# Minibinder designs against a DUF7296 domain-containing protein

Target sequence: MLPVKIEGALWYEFDQNNSGGYFERDDFVSDVVFVQAMNADQAETIMRGMIDNADAWNWCECCGERWSFWRVRGYEVPTRYESPVTDGVDLYSRDGYILFHGLNGRTLKWSGKLDDTPTEIGRIEAGE

Starting binder sequence: SEEAERIYEDLLEELRRRGRPEAAEILKEAYEEELRREGSISLVALYKVIRRAFKNDKETRRSVIRIFIAQLMRPQ

The structures and binding effects described here are plausible, but all were predicted by computation and none was measured.

## Design 1: R18I, L72I and M73A

In the starting binder, R18 on helix 1 formed a salt bridge with target E128 and a hydrogen bond to the backbone of G127. L72 on helix 4 rested against target T45 and I46, and loop residue M73 reached target I46, M50, H101, G105 and I124. For this binder, R18I, L72I and M73A together were predicted to hinder binding greatly, and the starting design was kept.

The variant could not be placed reliably on the target. Losing both a charge pair and methionine's broad contact may have been responsible, but no single mutation could be blamed.

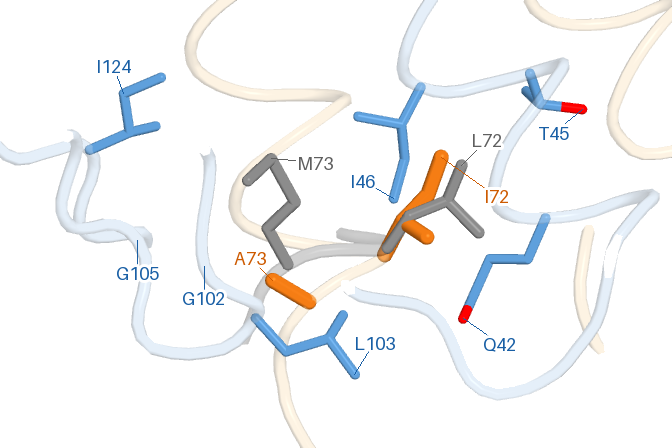
Binder mutations M73A and L72I near target T45, I46, G105 and I124, with old side chains gray, new ones orange and target residues blue. Each close-up shows one of several predicted models, with close polar atoms joined by dashes; the text counts only contacts that most of the models share.

## Design 2: R62N

Binder R62, on helix 4, made a salt bridge with target D55 and a hydrogen bond to the backbone of N53. Binding was evaluated for R62N, which helped in the prediction and became the best design so far.

The asparagine had no lasting contact with the target. Binder I69 gained contact with target T45, while binder R18 lost its salt bridge to E128. These changes did not readily explain the gain.

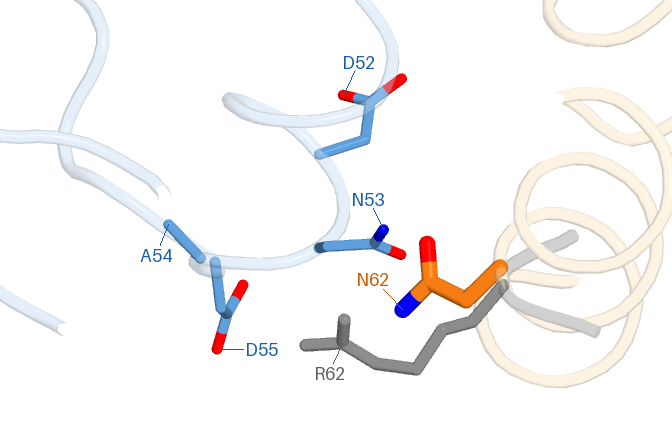
R62N beside target D52, N53 and D55.

## Design 3: I69L

Binder I69, on helix 4, lay against target T45 and G49. In the modelled complex, I69L was an affinity-reducing change, and it was dropped.

Leucine touched target I46 and G49, and binder M73 gained a backbone hydrogen bond with G105. However, binder L72 left T45 and V44 lost its backbone hydrogen bond to target D41. Leucine branches farther from the backbone than isoleucine, which may have altered how the helices fitted together.

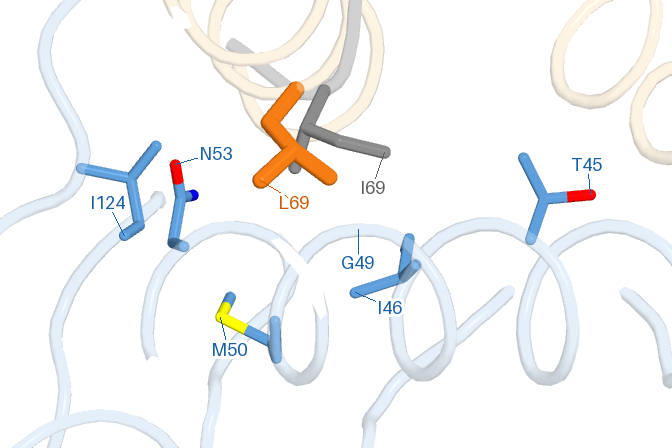
I69L among target T45, I46 and G49.

## Design 4: F68S

The ring of binder F68, on helix 4, leaned on target T45. The F68S variant's predicted engagement with the target faded sharply, so F68 stayed.

No dependable bound arrangement emerged. A small, polar serine probably could not replace the nonpolar surface covering T45.

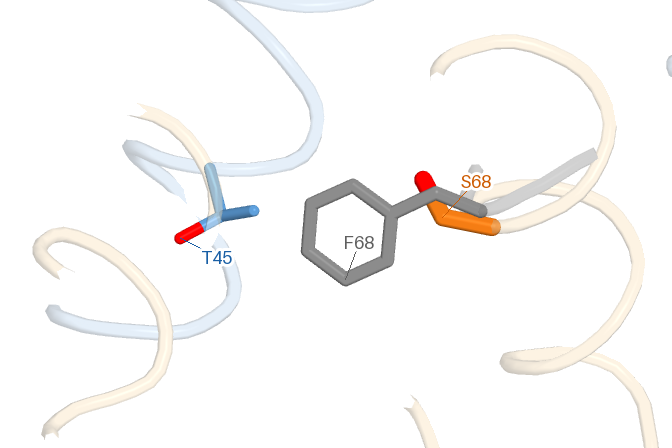
F68S overlaid on the earlier design's pose, beside target T45.

## Design 5: Y47E

Binder Y47, on helix 3, lay against target R48 and D52 and hydrogen-bonded to D52. The computed verdict on Y47E was strongly detrimental, and tyrosine was retained.

The binder's position became uncertain. Glutamate gave up the aromatic ring and the hydrogen-bond donor, and its charge may also have repelled D52.

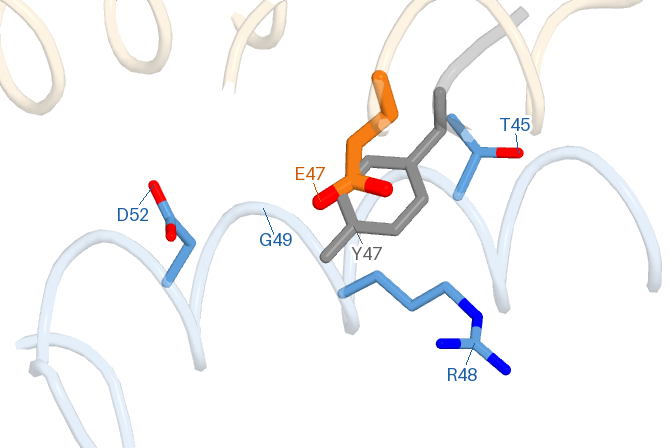
Y47E near target R48 and D52.

## Design 6: L43E

Binder L43, on helix 3, touched target Q42 and T45, and its backbone hydrogen-bonded to D41. For this binder, L43E was predicted to hinder binding severely and was not kept.

The prediction gave no trustworthy complex. Burying a carboxylate in place of leucine, close to the acidic D41, was probably costly.

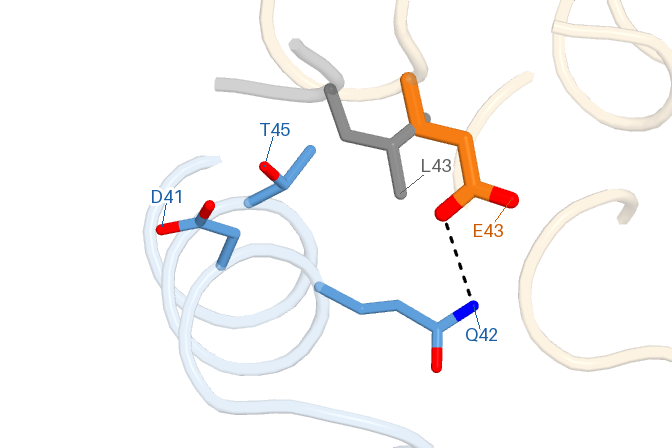
L43E beside target D41, Q42 and T45.

## Design 7: R20M, E29K and V44L

Binder R20, in a loop, and E29, on helix 2, had no regular partners on the target. V44, on helix 3, touched target E44 and made backbone hydrogen bonds to D41 and T45. Binding was evaluated for R20M, E29K and V44L together, which hurt the predicted interaction, and the set was dropped.

M20 and K29 stayed clear of the target. L44 kept the E44 contact and the T45 bond, but both it and binder L43 lost their bonds to D41. Binder R18 also lost its bond to target G127. These losses may have mattered, though the mutations' effects could not be separated.

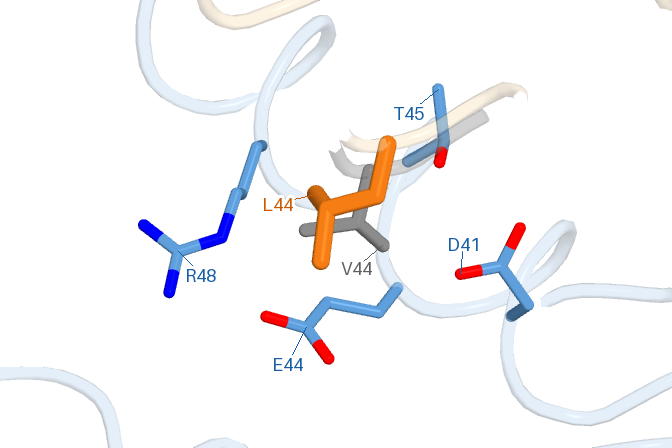
V44L near target D41, E44 and T45.

## Design 8: V44A

Binder V44 met target E44 with its side chain, and D41 and T45 with its backbone. In the modelled complex, V44A was a strongly affinity-reducing change, so valine remained.

The model could not settle on a binding position. Alanine can make the same backbone hydrogen bonds, so the missing side-chain bulk was the likelier cause.

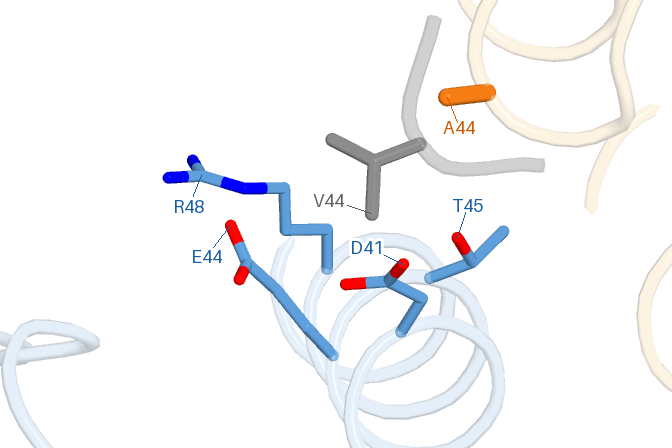
V44A beside target D41, E44 and T45.

## Design 9: R18E

Binder R18 donated a hydrogen bond to the backbone of target G127. With R18E, predicted engagement with the target fell steeply, and the mutation was discarded.

E18 found no stable partner. Binder R66 and A70 lost contact with target A126, and I69 with T45. Glutamate could not donate the hydrogen bond and was probably unwelcome near the acidic E128, loosening the hold on the target's C-terminal tail.

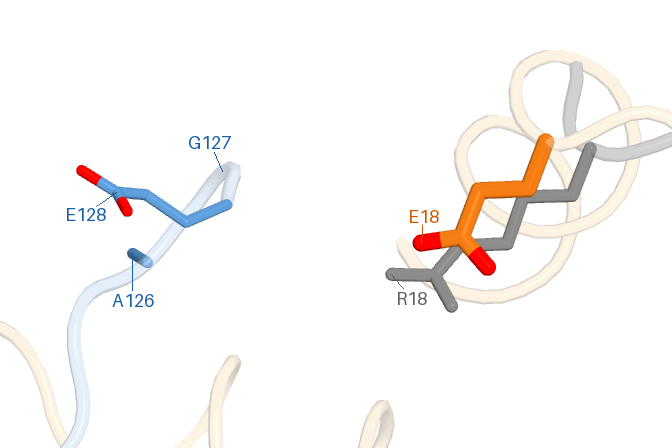
R18E near target A126, G127 and E128.

## Design 10: E3K

Binder E3, early in helix 1, hydrogen-bonded to target Q42. E3K was judged highly detrimental to predicted binding, and E3 was kept.

Lysine only grazed Q42. Binder L72 gained a backbone bond to Q42 and I69 shifted from target T45 to I46, while the R18 bond to G127 and the R66 contact with A126 disappeared. Lysine cannot accept a hydrogen bond as glutamate does, which may have unsettled the wider interface.

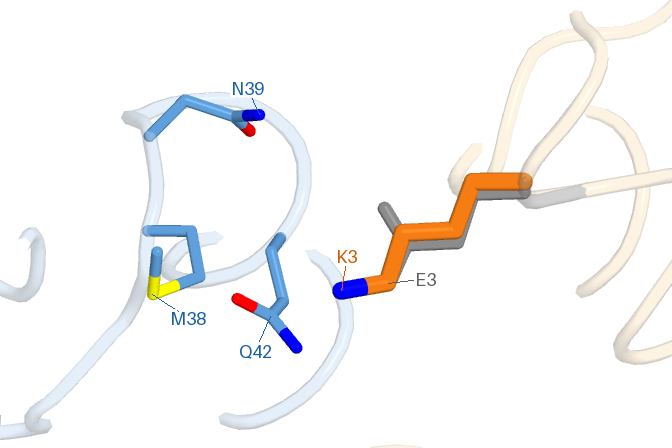
E3K near target M38, N39 and Q42.

## Design 11: F68M

Binder F68 covered target T45 with its rigid aromatic ring. For this binder, F68M was predicted to help binding, and it joined R62N in the best design so far.

Methionine kept the T45 contact. Binder I69 gained target I46 and L72 gained Q42, although M73 lost H101. A flexible chain that was still large and nonpolar, unlike serine, may have let helix 4 settle more snugly.

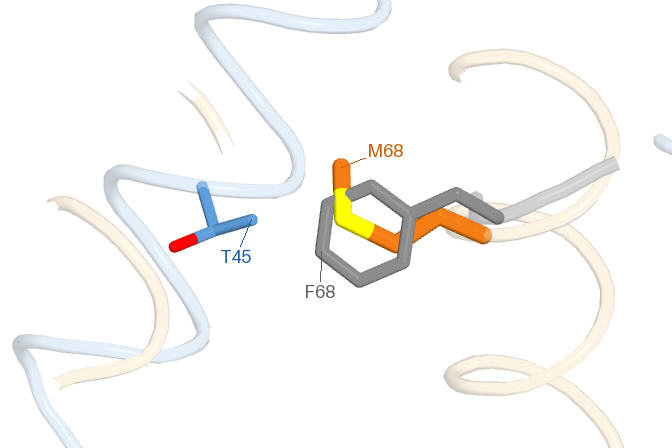
F68M beside target T45.

## Design 12: Y47D

Binder Y47 still spanned target R48 and D52, with a hydrogen bond to the latter. Binding was evaluated for Y47D, which hurt it badly in the prediction and was set aside.

No convincing bound position was found. Like glutamate, aspartate probably failed to replace the ring's contacts or the bond to D52, even with a positive R48 nearby.

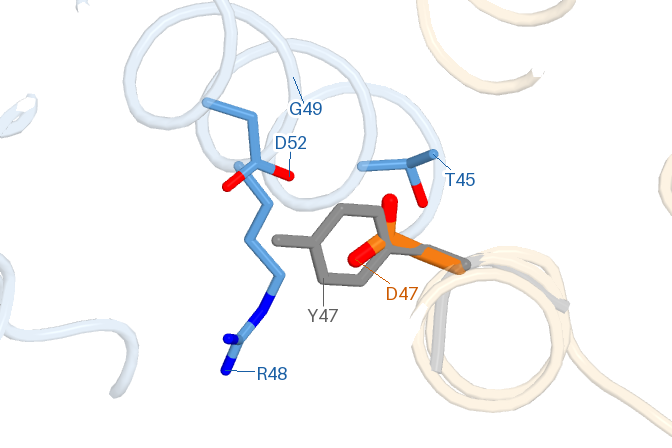
Y47D overlaid on the earlier design's pose, near target R48 and D52.

## Design 13: R18A, L43I and Y47M

Binder R18 contacted target G127 and E128, L43 met target D41, Q42 and T45, and Y47 engaged target R48 and D52. In the model, the combination of R18A, L43I and Y47M reduced affinity greatly and was not carried forward.

Its placement on the target was unreliable. Two side-chain hydrogen-bond donors were removed and the branching at position 43 changed, so any or all could have contributed.

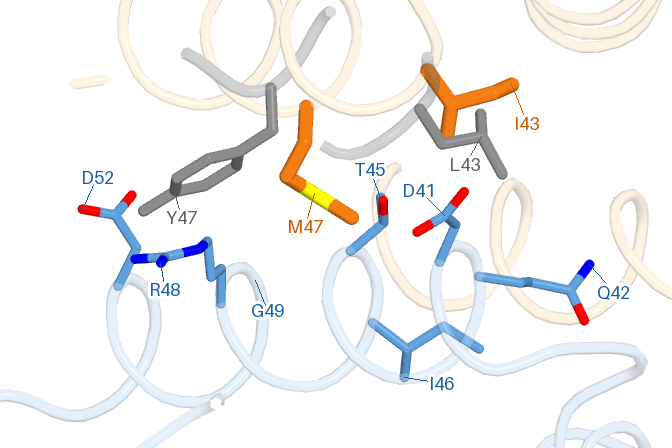
Y47M and L43I near target Q42, T45, R48 and D52.

## Design 14: R18H

Binder R18 lay along target E128 while bonding to the G127 backbone. The R18H variant's engagement with the target was predicted to weaken, and arginine stayed.

Histidine made no persistent contact, and binder R66 and A70 again lost target A126. It was probably too short to reach the tail. Being mostly neutral might explain why it cost less than glutamate had.

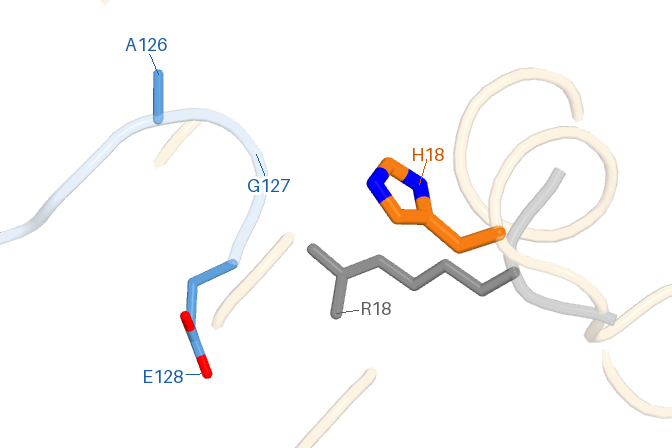
R18H near target A126, G127 and E128.

## Design 15: I7V

Binder I7, on helix 1, had no consistent contact with the target. The computed verdict on I7V was inconsequential, leaving the best design so far unchanged.

Valine also stayed away from the target. The binder apparently tolerated a slightly smaller nonpolar side chain here.

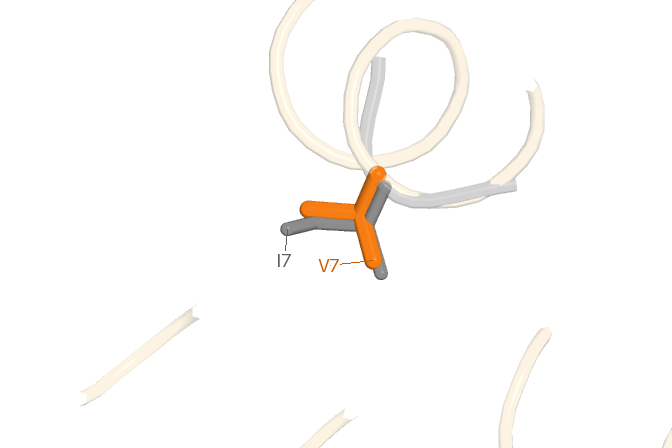
I7V, with no target residue close enough to draw.

## Design 16: R37E

Binder R37, on helix 2, lay outside the interface. For this binder, R37E was predicted to be roughly binding-neutral and was not adopted.

E37 likewise had no target partner, which probably made the charge reversal tolerable. Binder R18, I69 and M73 lost contacts with target E128, T45 and M50, respectively, without evident cost.

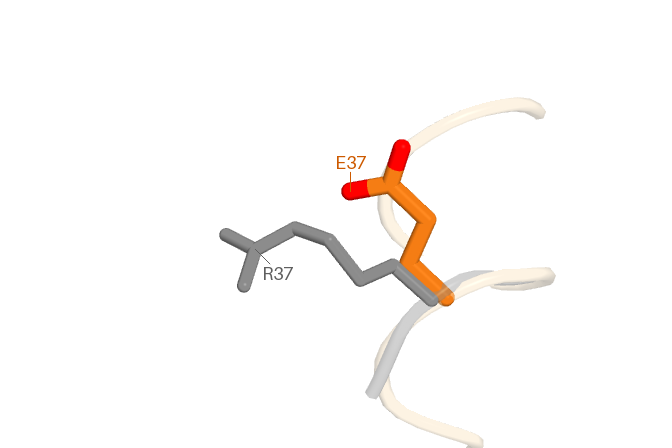
R37E, with no target residue near enough to be shown.

## Design 17: R66F

Binder R66, on helix 4, rested against target A126. Binding was evaluated for R66F, which hurt the predicted interaction considerably and was dropped.

The binder shifted on the target, and F66 only brushed target N53 and I124. Binder R18 lost both G127 and E128, and I69 lost T45. A rigid ring may have fitted poorly where arginine could bend alongside the tail.

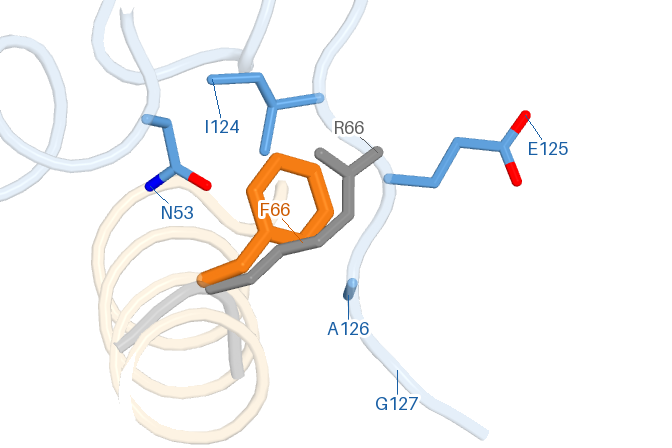
R66F near target N53, I124 and A126.

## Design 18: Y47K

Binder Y47 set its ring against target R48 and D52 and hydrogen-bonded to D52. In the modelled complex, Y47K lowered affinity drastically, so tyrosine was kept.

The complex could not be predicted with confidence. Lysine might have paired with D52, but would also have been near the positive R48. With both charges faring poorly, the position probably depended on tyrosine's shape and hydroxyl group.

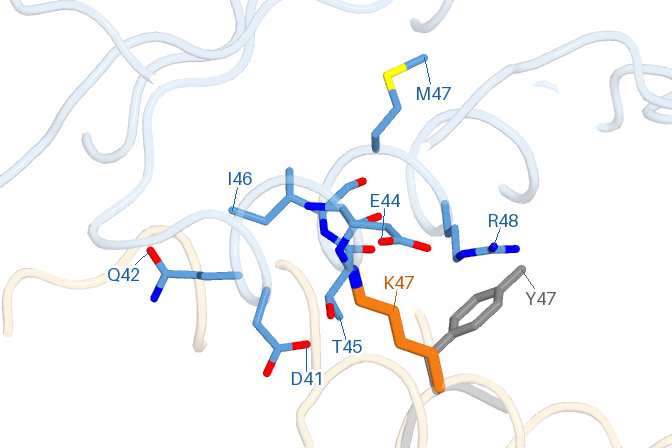
Y47K overlaid on the earlier design's pose, near target E44, T45 and R48.

## Design 19: V44L, N62K and A70G

Binder V44 touched target D41 and E44 and made backbone hydrogen bonds to D41 and T45. On helix 4, N62 skimmed target D52 and A70 contacted A126. With V44L, N62K and A70G, predicted engagement with the target intensified, and all three were kept.

L44 retained only the E44 contact. K62 lay against target N53 and restored a salt bridge with D55, G70 formed a backbone-to-backbone hydrogen bond with G127, and binder I65 gained G49. The R18 bond to G127, the L43 bond to D41 and the R66 contact with A126 were lost.

The new charge pair and a closer approach to the tail, allowed by glycine, may have outweighed those losses. No mutation could be credited alone, and V44L had also appeared in the less favorable design 7.

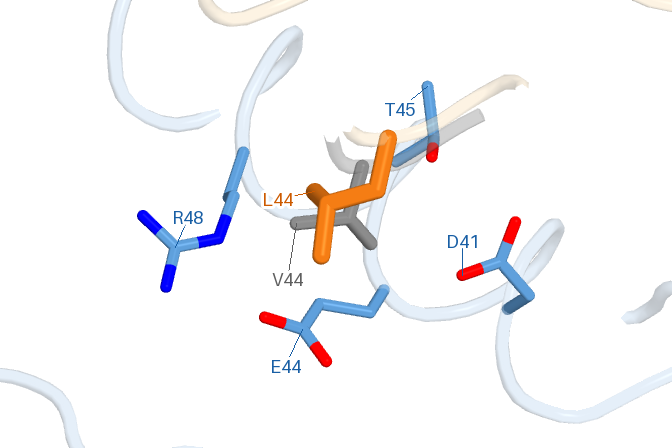
V44L beside target D41, E44 and T45.

## The final design

Design 19 was the best overall, differing from the start by V44L, R62K, F68M and A70G. Its interface was modelled with confidence, and its predicted binding was far better than the starting binder's.

Final binder sequence: SEEAERIYEDLLEELRRRGRPEAAEILKEAYEEELRREGSISLLALYKVIRRAFKNDKETRKSVIRIMIGQLMRPQ

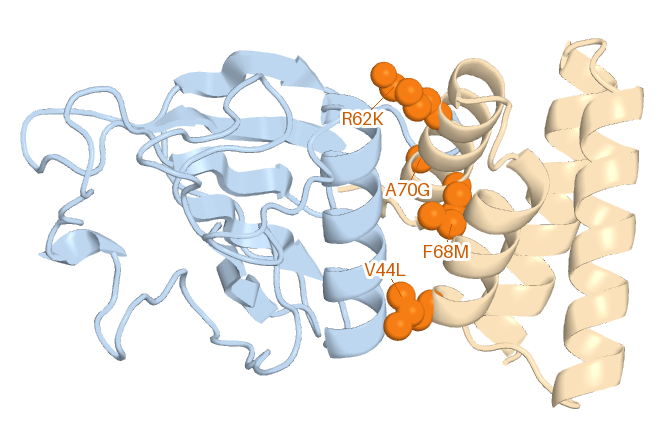
The final complex, with the target pale blue, the binder pale orange and side chains that differ from the start as orange spheres.

## What the target wants from a binder

The predictions favored nonpolar side chains from binder helices 3 and 4 along the target helix running from D41 to N53. These included leucine at 43, something larger than alanine at 44, methionine over phenylalanine at 68, and isoleucine over leucine at 69. Tyrosine at 47, against target R48 and D52, outperformed every replacement tried.

Polar contacts bordered this patch in the final model. Binder E3 bonded to target Q42, R51 paired with D52, and K58 and K62 paired with D55, although design 2 suggested that a charge at 62 was not essential. Binder G70, M73, R74 and Q76 held the target's tail and its L103 to G105 segment. Arginine was preferred at 18 and 66 when tested, though neither kept its contacts in the final model.

The predictions argued against charges at binder positions 43 and 47, small side chains at 44 and 68, charge reversal at 3 and 18, and phenylalanine at 66.